Substitutions in a nanobody against a phosphoribohydrolase

The target is cytokinin riboside 5'-monophosphate phosphoribohydrolase from Candidatus Kaiserbacteria.

Target sequence: MTTDLFANDKDIDQSWRVFTILAEFVQGFDMLRRYGSAVTFMGSARTLPSDPYHQAATELACMLAGEGVTIVTGGGEGIMGAANFGAYRAGGKSIGFNIKLPMEQKLNPYVTESKTFHYFFSRKVMLAYASEVYVFFPGGYGTFDELLEVLTLVQTRKIERVPIVLYSAEYWNPLVDVFKNVLAARGFINKEDLDLFVVRDTVESSFEYIADAINSRHKKRSRTENEVPTQQPS

Starting nanobody sequence: QVQLVESGGGLVQPGGSLRLSCAASGFDFSGYRMNWYRQVPGQGLEWVTSILGKLIINYADSVKGRFTVSRDNPKSTVSLQMNSLKPEDTGVYYCMASQNFFFREKHWGQGTQVTVSS

This is the structural model for those sequences.
Amino acid sequence: MTTDLFANDKDIDQSWRVFTILAEFVQGFDMLRRYGSAVTFMGSARTLPSDPYHQAATELACMLAGEGVTIVTGGGEGIMGAANFGAYRAGGKSIGFNIKLPMEQKLNPYVTESKTFHYFFSRKVMLAYASEVYVFFPGGYGTFDELLEVLTLVQTRKIERVPIVLYSAEYWNPLVDVFKNVLAARGFINKEDLDLFVVRDTVESSFEYIADAINSRHKKRSRTENEVPTQQPS
Amino acid sequence: QVQLVESGGGLVQPGGSLRLSCAASGFDFSGYRMNWYRQVPGQGLEWVTSILGKLIINYADSVKGRFTVSRDNPKSTVSLQMNSLKPEDTGVYYCMASQNFFFREKHWGQGTQVTVSS
Repeated sequence: MTTDLFANDKDIDQSWRVFTILAEFVQGFDMLRRYGSAVTFMGSARTLPSDPYHQAATELACMLAGEGVTIVTGGGEGIMGAANFGAYRAGGKSIGFNIKLPMEQKLNPYVTESKTFHYFFSRKVMLAYASEVYVFFPGGYGTFDELLEVLTLVQTRKIERVPIVLYSAEYWNPLVDVFKNVLAARGFINKEDLDLFVVRDTVESSFEYIADAINSRHKKRSRTENEVPTQQPS
Repeated sequence: QVQLVESGGGLVQPGGSLRLSCAASGFDFSGYRMNWYRQVPGQGLEWVTSILGKLIINYADSVKGRFTVSRDNPKSTVSLQMNSLKPEDTGVYYCMASQNFFFREKHWGQGTQVTVSS
């Protein structure tokens, strides 16, 4: 009844948040366990369907989903909606990791399975661990945030090295020039860190790269796990 | 429960053909990468081919051009057409289903014997 005076402790509130955070991770990873090969698409939430980038994201996602690849996005509009639409059209699996905000954020209508996160960092973690390939279309700060997070995780070996595709040289080359001519030139990253991503300008070349990357990763993994385990029927 | 059952193995003469089949049940087949491995006498397990969809397919160099893998998702089957068979293709052929890259789950069949001999 009157425990508010004694329970109003910022440390206590933050401690209880741990259980919510843990639950979000458990639910997210359990959901990912049900899917095979996955590719995450990121890009501007503002990109209109008439934009060539929107059309390219739709087409690429459709081709990948037609191969059985699960398409993962943040569940929003723009490029995220384009990728989910491509997967939906192909009859494939279309995942949205959405965020609950005070201002209404709607899950795009093309997601076939979703998880809505209360915390941004839980969602960011799930997006960074969701897929074996990451595709970045032109976008704003949120797209750059996710790109830099994935690059950092791969550079520091916090996740296995995953292919990263930057769609559109025109859009991405100014940033790549900063990486090369400022970060690497000043010794803040190594020259080989510029090899953590590729830049592609067509859906076809992007698909060919992604397909080859998926095949190479699974072939390497198969070689290192060559023994047939004894399995019991159950 | 997950099951993979291989069939179609047997004895065949050099230069002959054989078609292996793998029937899957107990999981969402269409989302899995399907694989063929073989255990060659005196050697360890050797990867033969993997298939994800119609376009994302890969073959070991030793079988490229002679073997063709395909899948039928409505029937939950994967097939391996083996042509121009050689004695070195002799072994036990296993079907394997792999799921998510990060969770590294694998499901193996019991294998089917292929013998290429005069």

All structures and outcomes here are computed predictions, and none has been checked by experiment.

1. The starting nanobody is the first template. Asp28Glu lengthens a CDR1 residue salt-bridged to target Lys93, and Phe102Leu replaces a CDR3 ring resting on target Tyr129 and Ser131. Computed binding is about the same, so the template stays. Glu28 keeps the bridge, while Leu102 only grazes the target; new hydrogen bonds elsewhere, to target His218, may compensate.

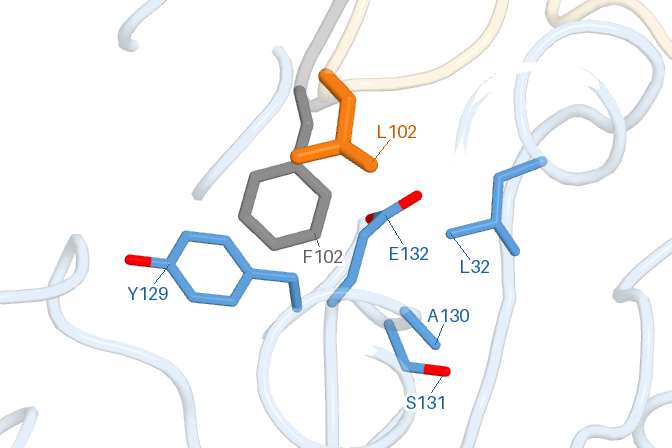
Phe102Leu, with the old side chain gray, the new one orange, and target residues including Leu32, Tyr129 and Ser131 blue. In every panel, a dashed line is a polar contact in that particular model; a bond that most other predictions lack is treated as absent in the text.

2. Phe101Tyr adds a hydroxyl to a CDR3 ring that contacts target Glu132, Glu160, Arg217 and Arg221. The mutant ranks level with the template and is set aside. Tyr101 hydrogen-bonds to target Glu160 but loses the Glu132 contact and a backbone bond to Arg221, apparently an even trade.

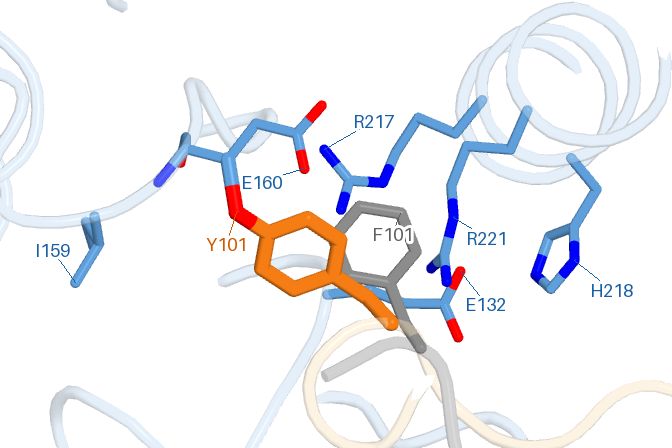
Phe101Tyr among target Glu132, Glu160, Arg217 and Arg221.

3. Asp28Ala removes the charge facing target Lys93, and Phe103Tyr alters a CDR3 ring lying against target Phe29, Leu32 and Arg33. Predicted binding hardly moves, and neither is kept. The salt bridge disappears and Tyr103 retains only target Arg33, losses perhaps offset by new hydrogen bonds to target His218.

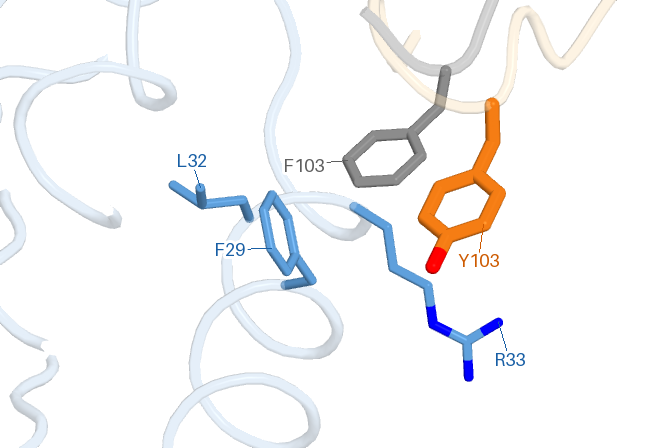
Phe103Tyr beside target Phe29, Leu32 and Arg33.

4. Phe101His puts a smaller, polar ring where phenylalanine meets target Glu132, Glu160, Arg217 and Arg221. Computed binding goes up, and this mutant becomes the template. His101 hydrogen-bonds to the backbone of target Ser131, and binder Gly31 gains a backbone bond to target Ser37. Histidine probably fits this polar patch better than either larger ring.

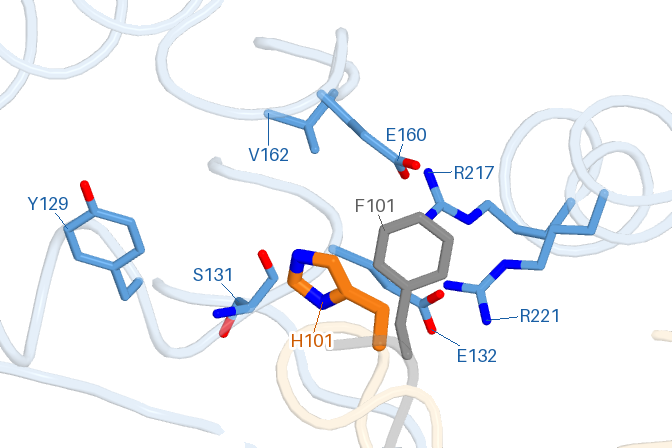
Phe101His with target Ser131, Glu132, Glu160 and Arg221.

5. Ile57Asn changes a CDR2 residue whose backbone bonds to target Asn215, and Phe102Ile replaces a ring now touching target Phe29 and Tyr129. Expected affinity is essentially unchanged, so the template stands. The backbone bond survives, and Ile102 settles against target Leu32, Tyr129 and Ala130, suggesting that an aliphatic side chain can serve here.

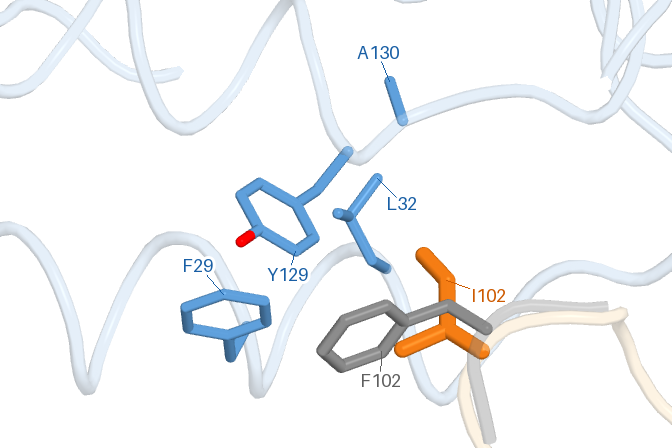
Phe102Ile near target Phe29, Leu32, Tyr129 and Ala130.

6. Ile57Ala trims the same CDR2 residue, linked by its backbone to target Asn215. The mutant is expected to be a weaker binder and is dropped. That bond persists, so the contacts do not explain the result; a larger side chain may help support the loop.

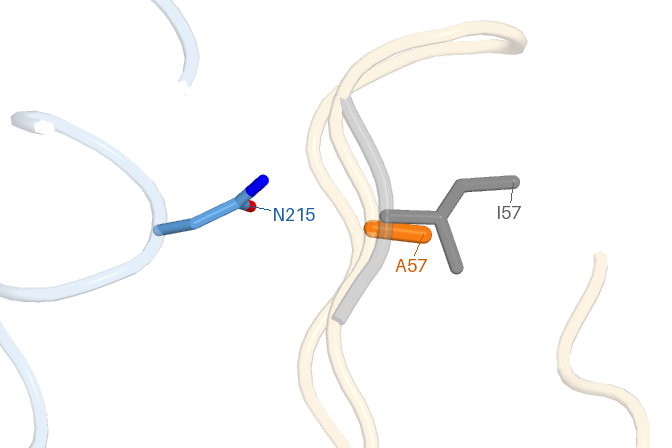
Ile57Ala next to target Asn215.

7. Ile56Val shortens a CDR2 side chain nestled among target Glu67, Phe207, Ala211 and Ile214, while Arg104Ser replaces a CDR3 residue that only brushes target Glu160 and Arg221. Predicted binding is weaker, and both are discarded. Val56 no longer reaches target Phe207, and Ser104 has no lasting contact. Lost hydrophobic packing or lost charge could be responsible.

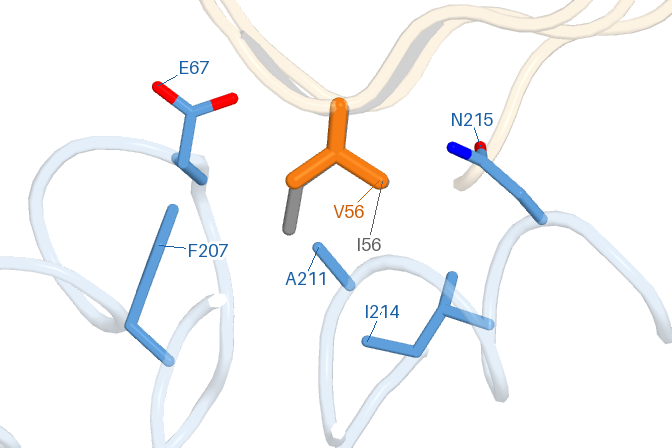
Ile56Val among target Glu67, Phe207, Ala211 and Ile214.

8. Gly31Arg adds a side chain where the CDR1 backbone bonds to target Ser37, and Leu55Met changes a CDR2 contact with target Glu67 and Phe207. Computed binding goes down, leaving the template in place. Met55 keeps those contacts, but Arg31 loses the backbone bond and approaches target Lys93, whose bridge to binder Asp28 breaks. Repulsion between positive charges is a plausible cause.

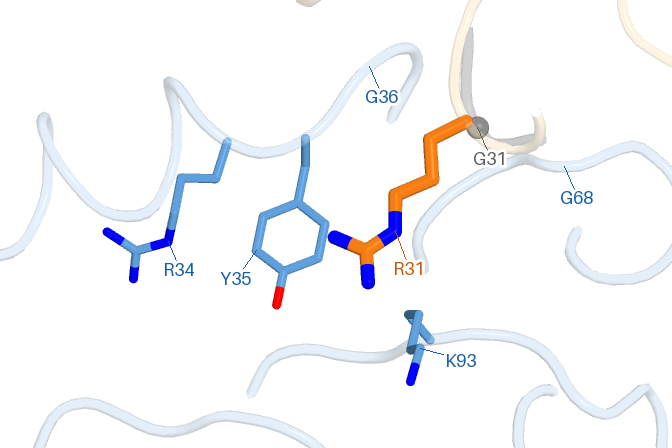
Gly31Arg near target Tyr35, Gly36 and Lys93.

9. Ser30Asn in CDR1 and Gly53Tyr in CDR2 enlarge residues that lightly touch target Gly68 and Glu67, respectively. The mutant ranks far worse and is rejected. It cannot be placed reliably on the target, so contacts offer no explanation. There may be too little room for tyrosine, though either substitution could be at fault.

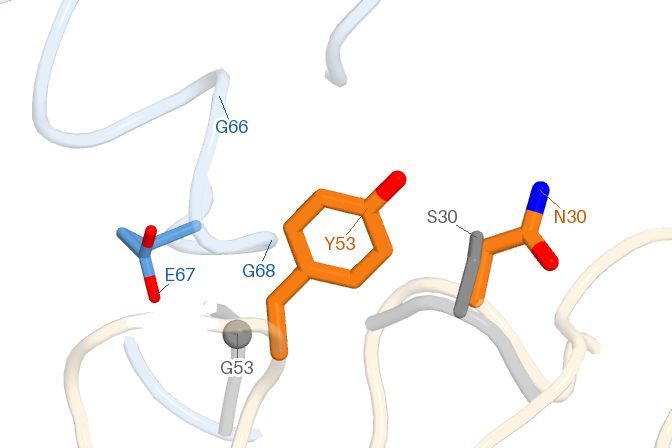
Gly53Tyr and Ser30Asn with target Gly66, Glu67 and Gly68.

10. Leu55Val shortens the CDR2 side chain lying on target Glu67 and Phe207. Predicted binding holds steady, and leucine stays. Val55 preserves both contacts and the backbone bond to target Glu67, so the extra length appears dispensable.

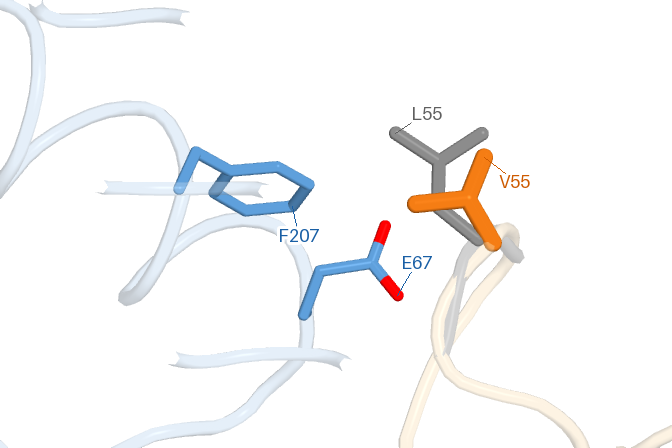
Leu55Val against target Glu67 and Phe207.

11. Arg33Met replaces a CDR1 arginine that bonds to the backbone of target Ile214 but sits beside the like-charged target Arg217. Ser98Asp changes a CDR3 residue that skims target Gly36. The pair is expected to enhance affinity and enters the template. Met33 lies against target Ile214 and Arg217, and Asp98 forms a salt bridge with that arginine. Exchanging repulsion for attraction probably helps, although the two contributions cannot be separated.

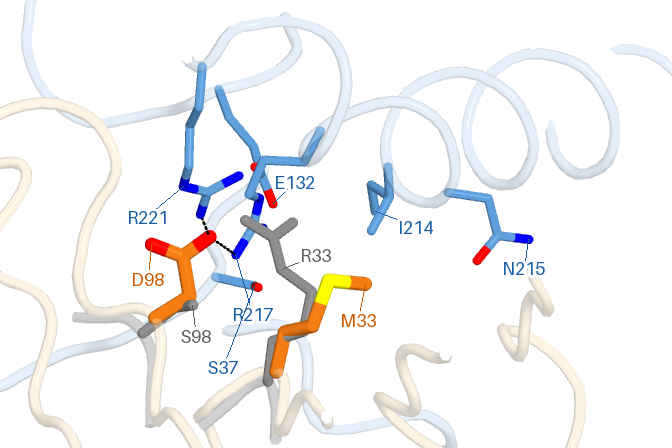
Arg33Met and Ser98Asp around target Ile214 and Arg217.

12. Tyr32Thr removes a CDR1 ring resting on target Gly36, and Ile56Gln puts a polar group where isoleucine meets target Glu67, Phe207, Ala211 and Ile214. Computed binding goes down sharply, and neither is retained. Thr32 makes only faint contact, while Gln56 abandons its patch and its backbone bond to target Glu67, touching target Asn215 instead. An amide probably suits this largely hydrophobic site poorly, though losing the ring may also matter.

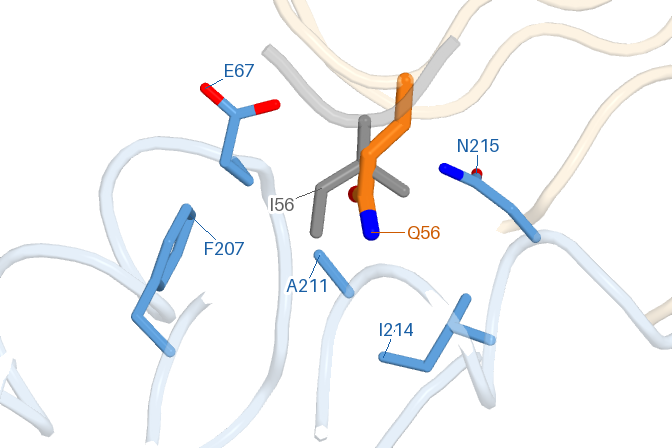
Ile56Gln with target Glu67, Phe207, Ile214 and Asn215.

13. Asp28Glu, this time alone, extends the acid paired with target Lys93. The ranking is about the same, and aspartate remains. Glu28 keeps the salt bridge and leans on the lysine, suggesting that either acid will do.

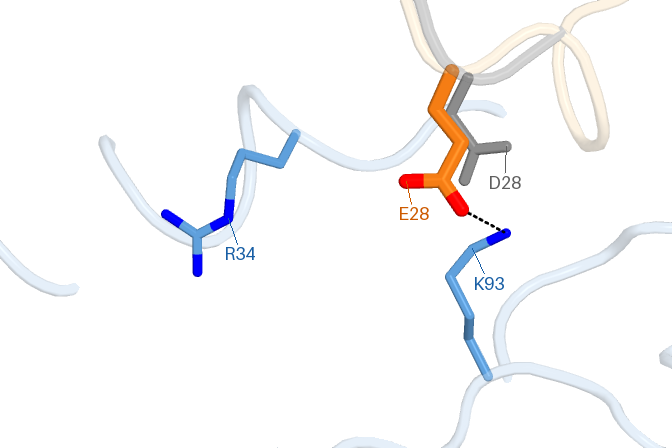
Asp28Glu beside target Arg34 and Lys93.

14. Ile56Phe enlarges the residue facing target Glu67, Phe207, Ala211 and Ile214, and Phe103Tyr modifies the ring on target Phe29, Leu32 and Arg33. Together they are expected to reduce affinity and are not adopted. Phe56 keeps its partners, but binder Leu52 loses target Ile214 and binder Ile57 loses its bond to target Asn215. Tyr103 trades packing against target Phe29 for a bond to its backbone. Since mutant 3 tolerates Tyr103, crowding at position 56 is the likelier cause.

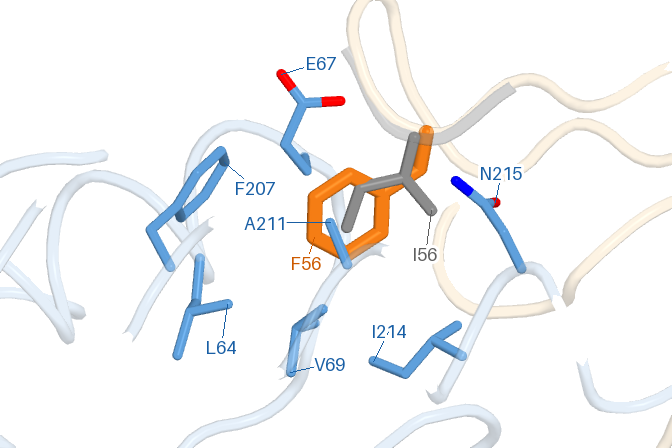
Ile56Phe among target Glu67, Phe207, Ala211 and Ile214.

15. Asn58Ser shortens a CDR2 residue bonded to the backbone of target Asn215, and Arg104Lys swaps the base now salt-bridged to target Glu160. Predicted binding is similar, so the template is unchanged. Ser58 still hydrogen-bonds to target Asn215 and Lys104 keeps the bridge, which probably accounts for the tolerance.

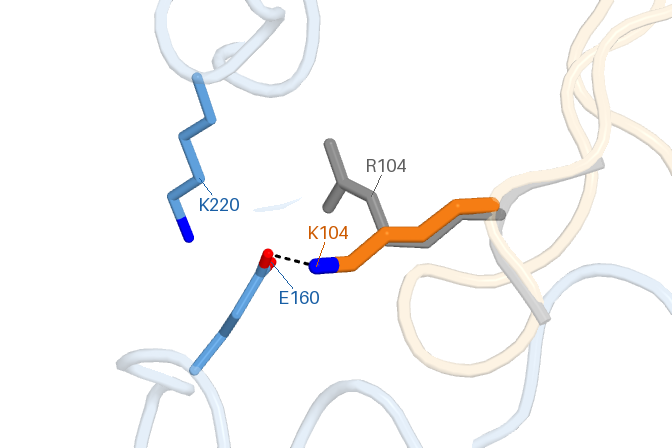
Arg104Lys with target Glu160 and Lys220.

16. Met33Leu changes the CDR1 contact with target Ile214 and Arg217, and Asn100Gly removes a CDR3 side chain bonded to the backbone of target Leu32. Predicted binding is stronger, and both are carried forward. Leu33 keeps the same partners, while Gly100 makes little contact. Binder Ser30 and Gly31 gain hydrogen bonds to target Lys93 and Ser37, respectively, although binder Ile57 loses its bond to target Asn215. Glycine may let the loops settle differently, but neither substitution is tested alone.

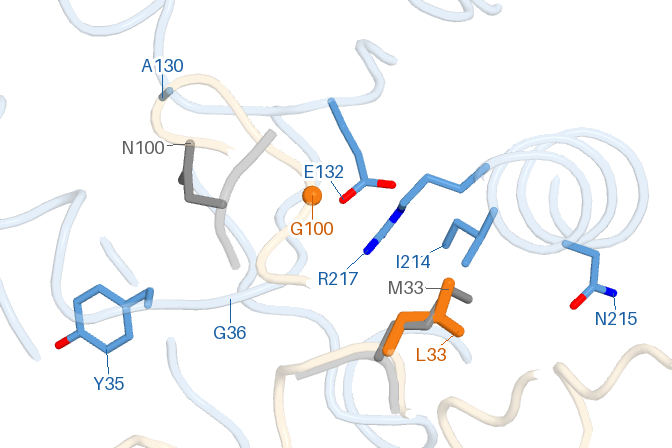
Met33Leu and Asn100Gly with target Glu132, Ile214 and Arg217.

Mutant 16 is the best design overall and ranks far better than the start, with a confidently predicted interface. It carries Arg33Leu, Ser98Asp, Asn100Gly and Phe101His.

Final sequence: QVQLVESGGGLVQPGGSLRLSCAASGFDFSGYLMNWYRQVPGQGLEWVTSILGKLIINYADSVKGRFTVSRDNPKSTVSLQMNSLKPEDTGVYYCMADQGHFFREKHWGQGTQVTVSS

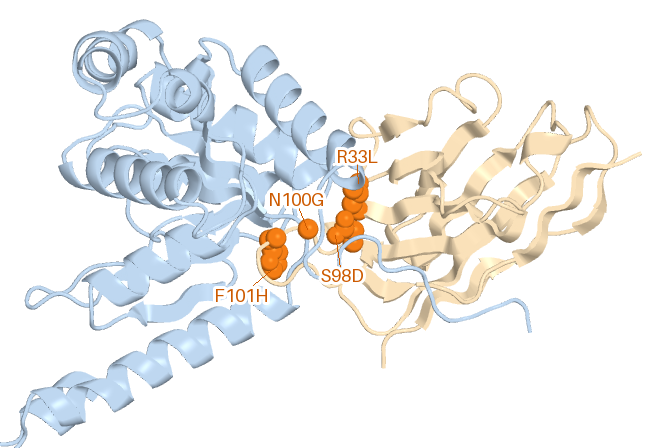
The final complex, with the target pale blue, the binder pale orange, and side chains that differ from the start as orange spheres.

The predictions favor a binder that engages this target with all three loops. In CDR2, they favor isoleucine at 56 against target Phe207, Ala211 and Ile214, with leucine or valine at 55 and backbone bonds to target Glu67. Around target Arg217, they favor a hydrophobic residue at binder position 33 together with aspartate at 98. In CDR3, histidine at 101 supplies hydrogen bonds to the target backbone, and hydrophobic residues at 102 and 103 cover target Phe29, Leu32 and Tyr129. Glycine at 100 is favored in combination with leucine at 33. The salt bridges from binder positions 28 and 104 tolerate swaps that keep the charge.

The predictions disfavor alanine at binder position 57. With less certainty, because the substitutions come in pairs, they also disfavor smaller, polar or aromatic replacements at 56, added bulk at 30 and 53, loss of the ring at 32, and positive charge beside target Lys93 or Arg217.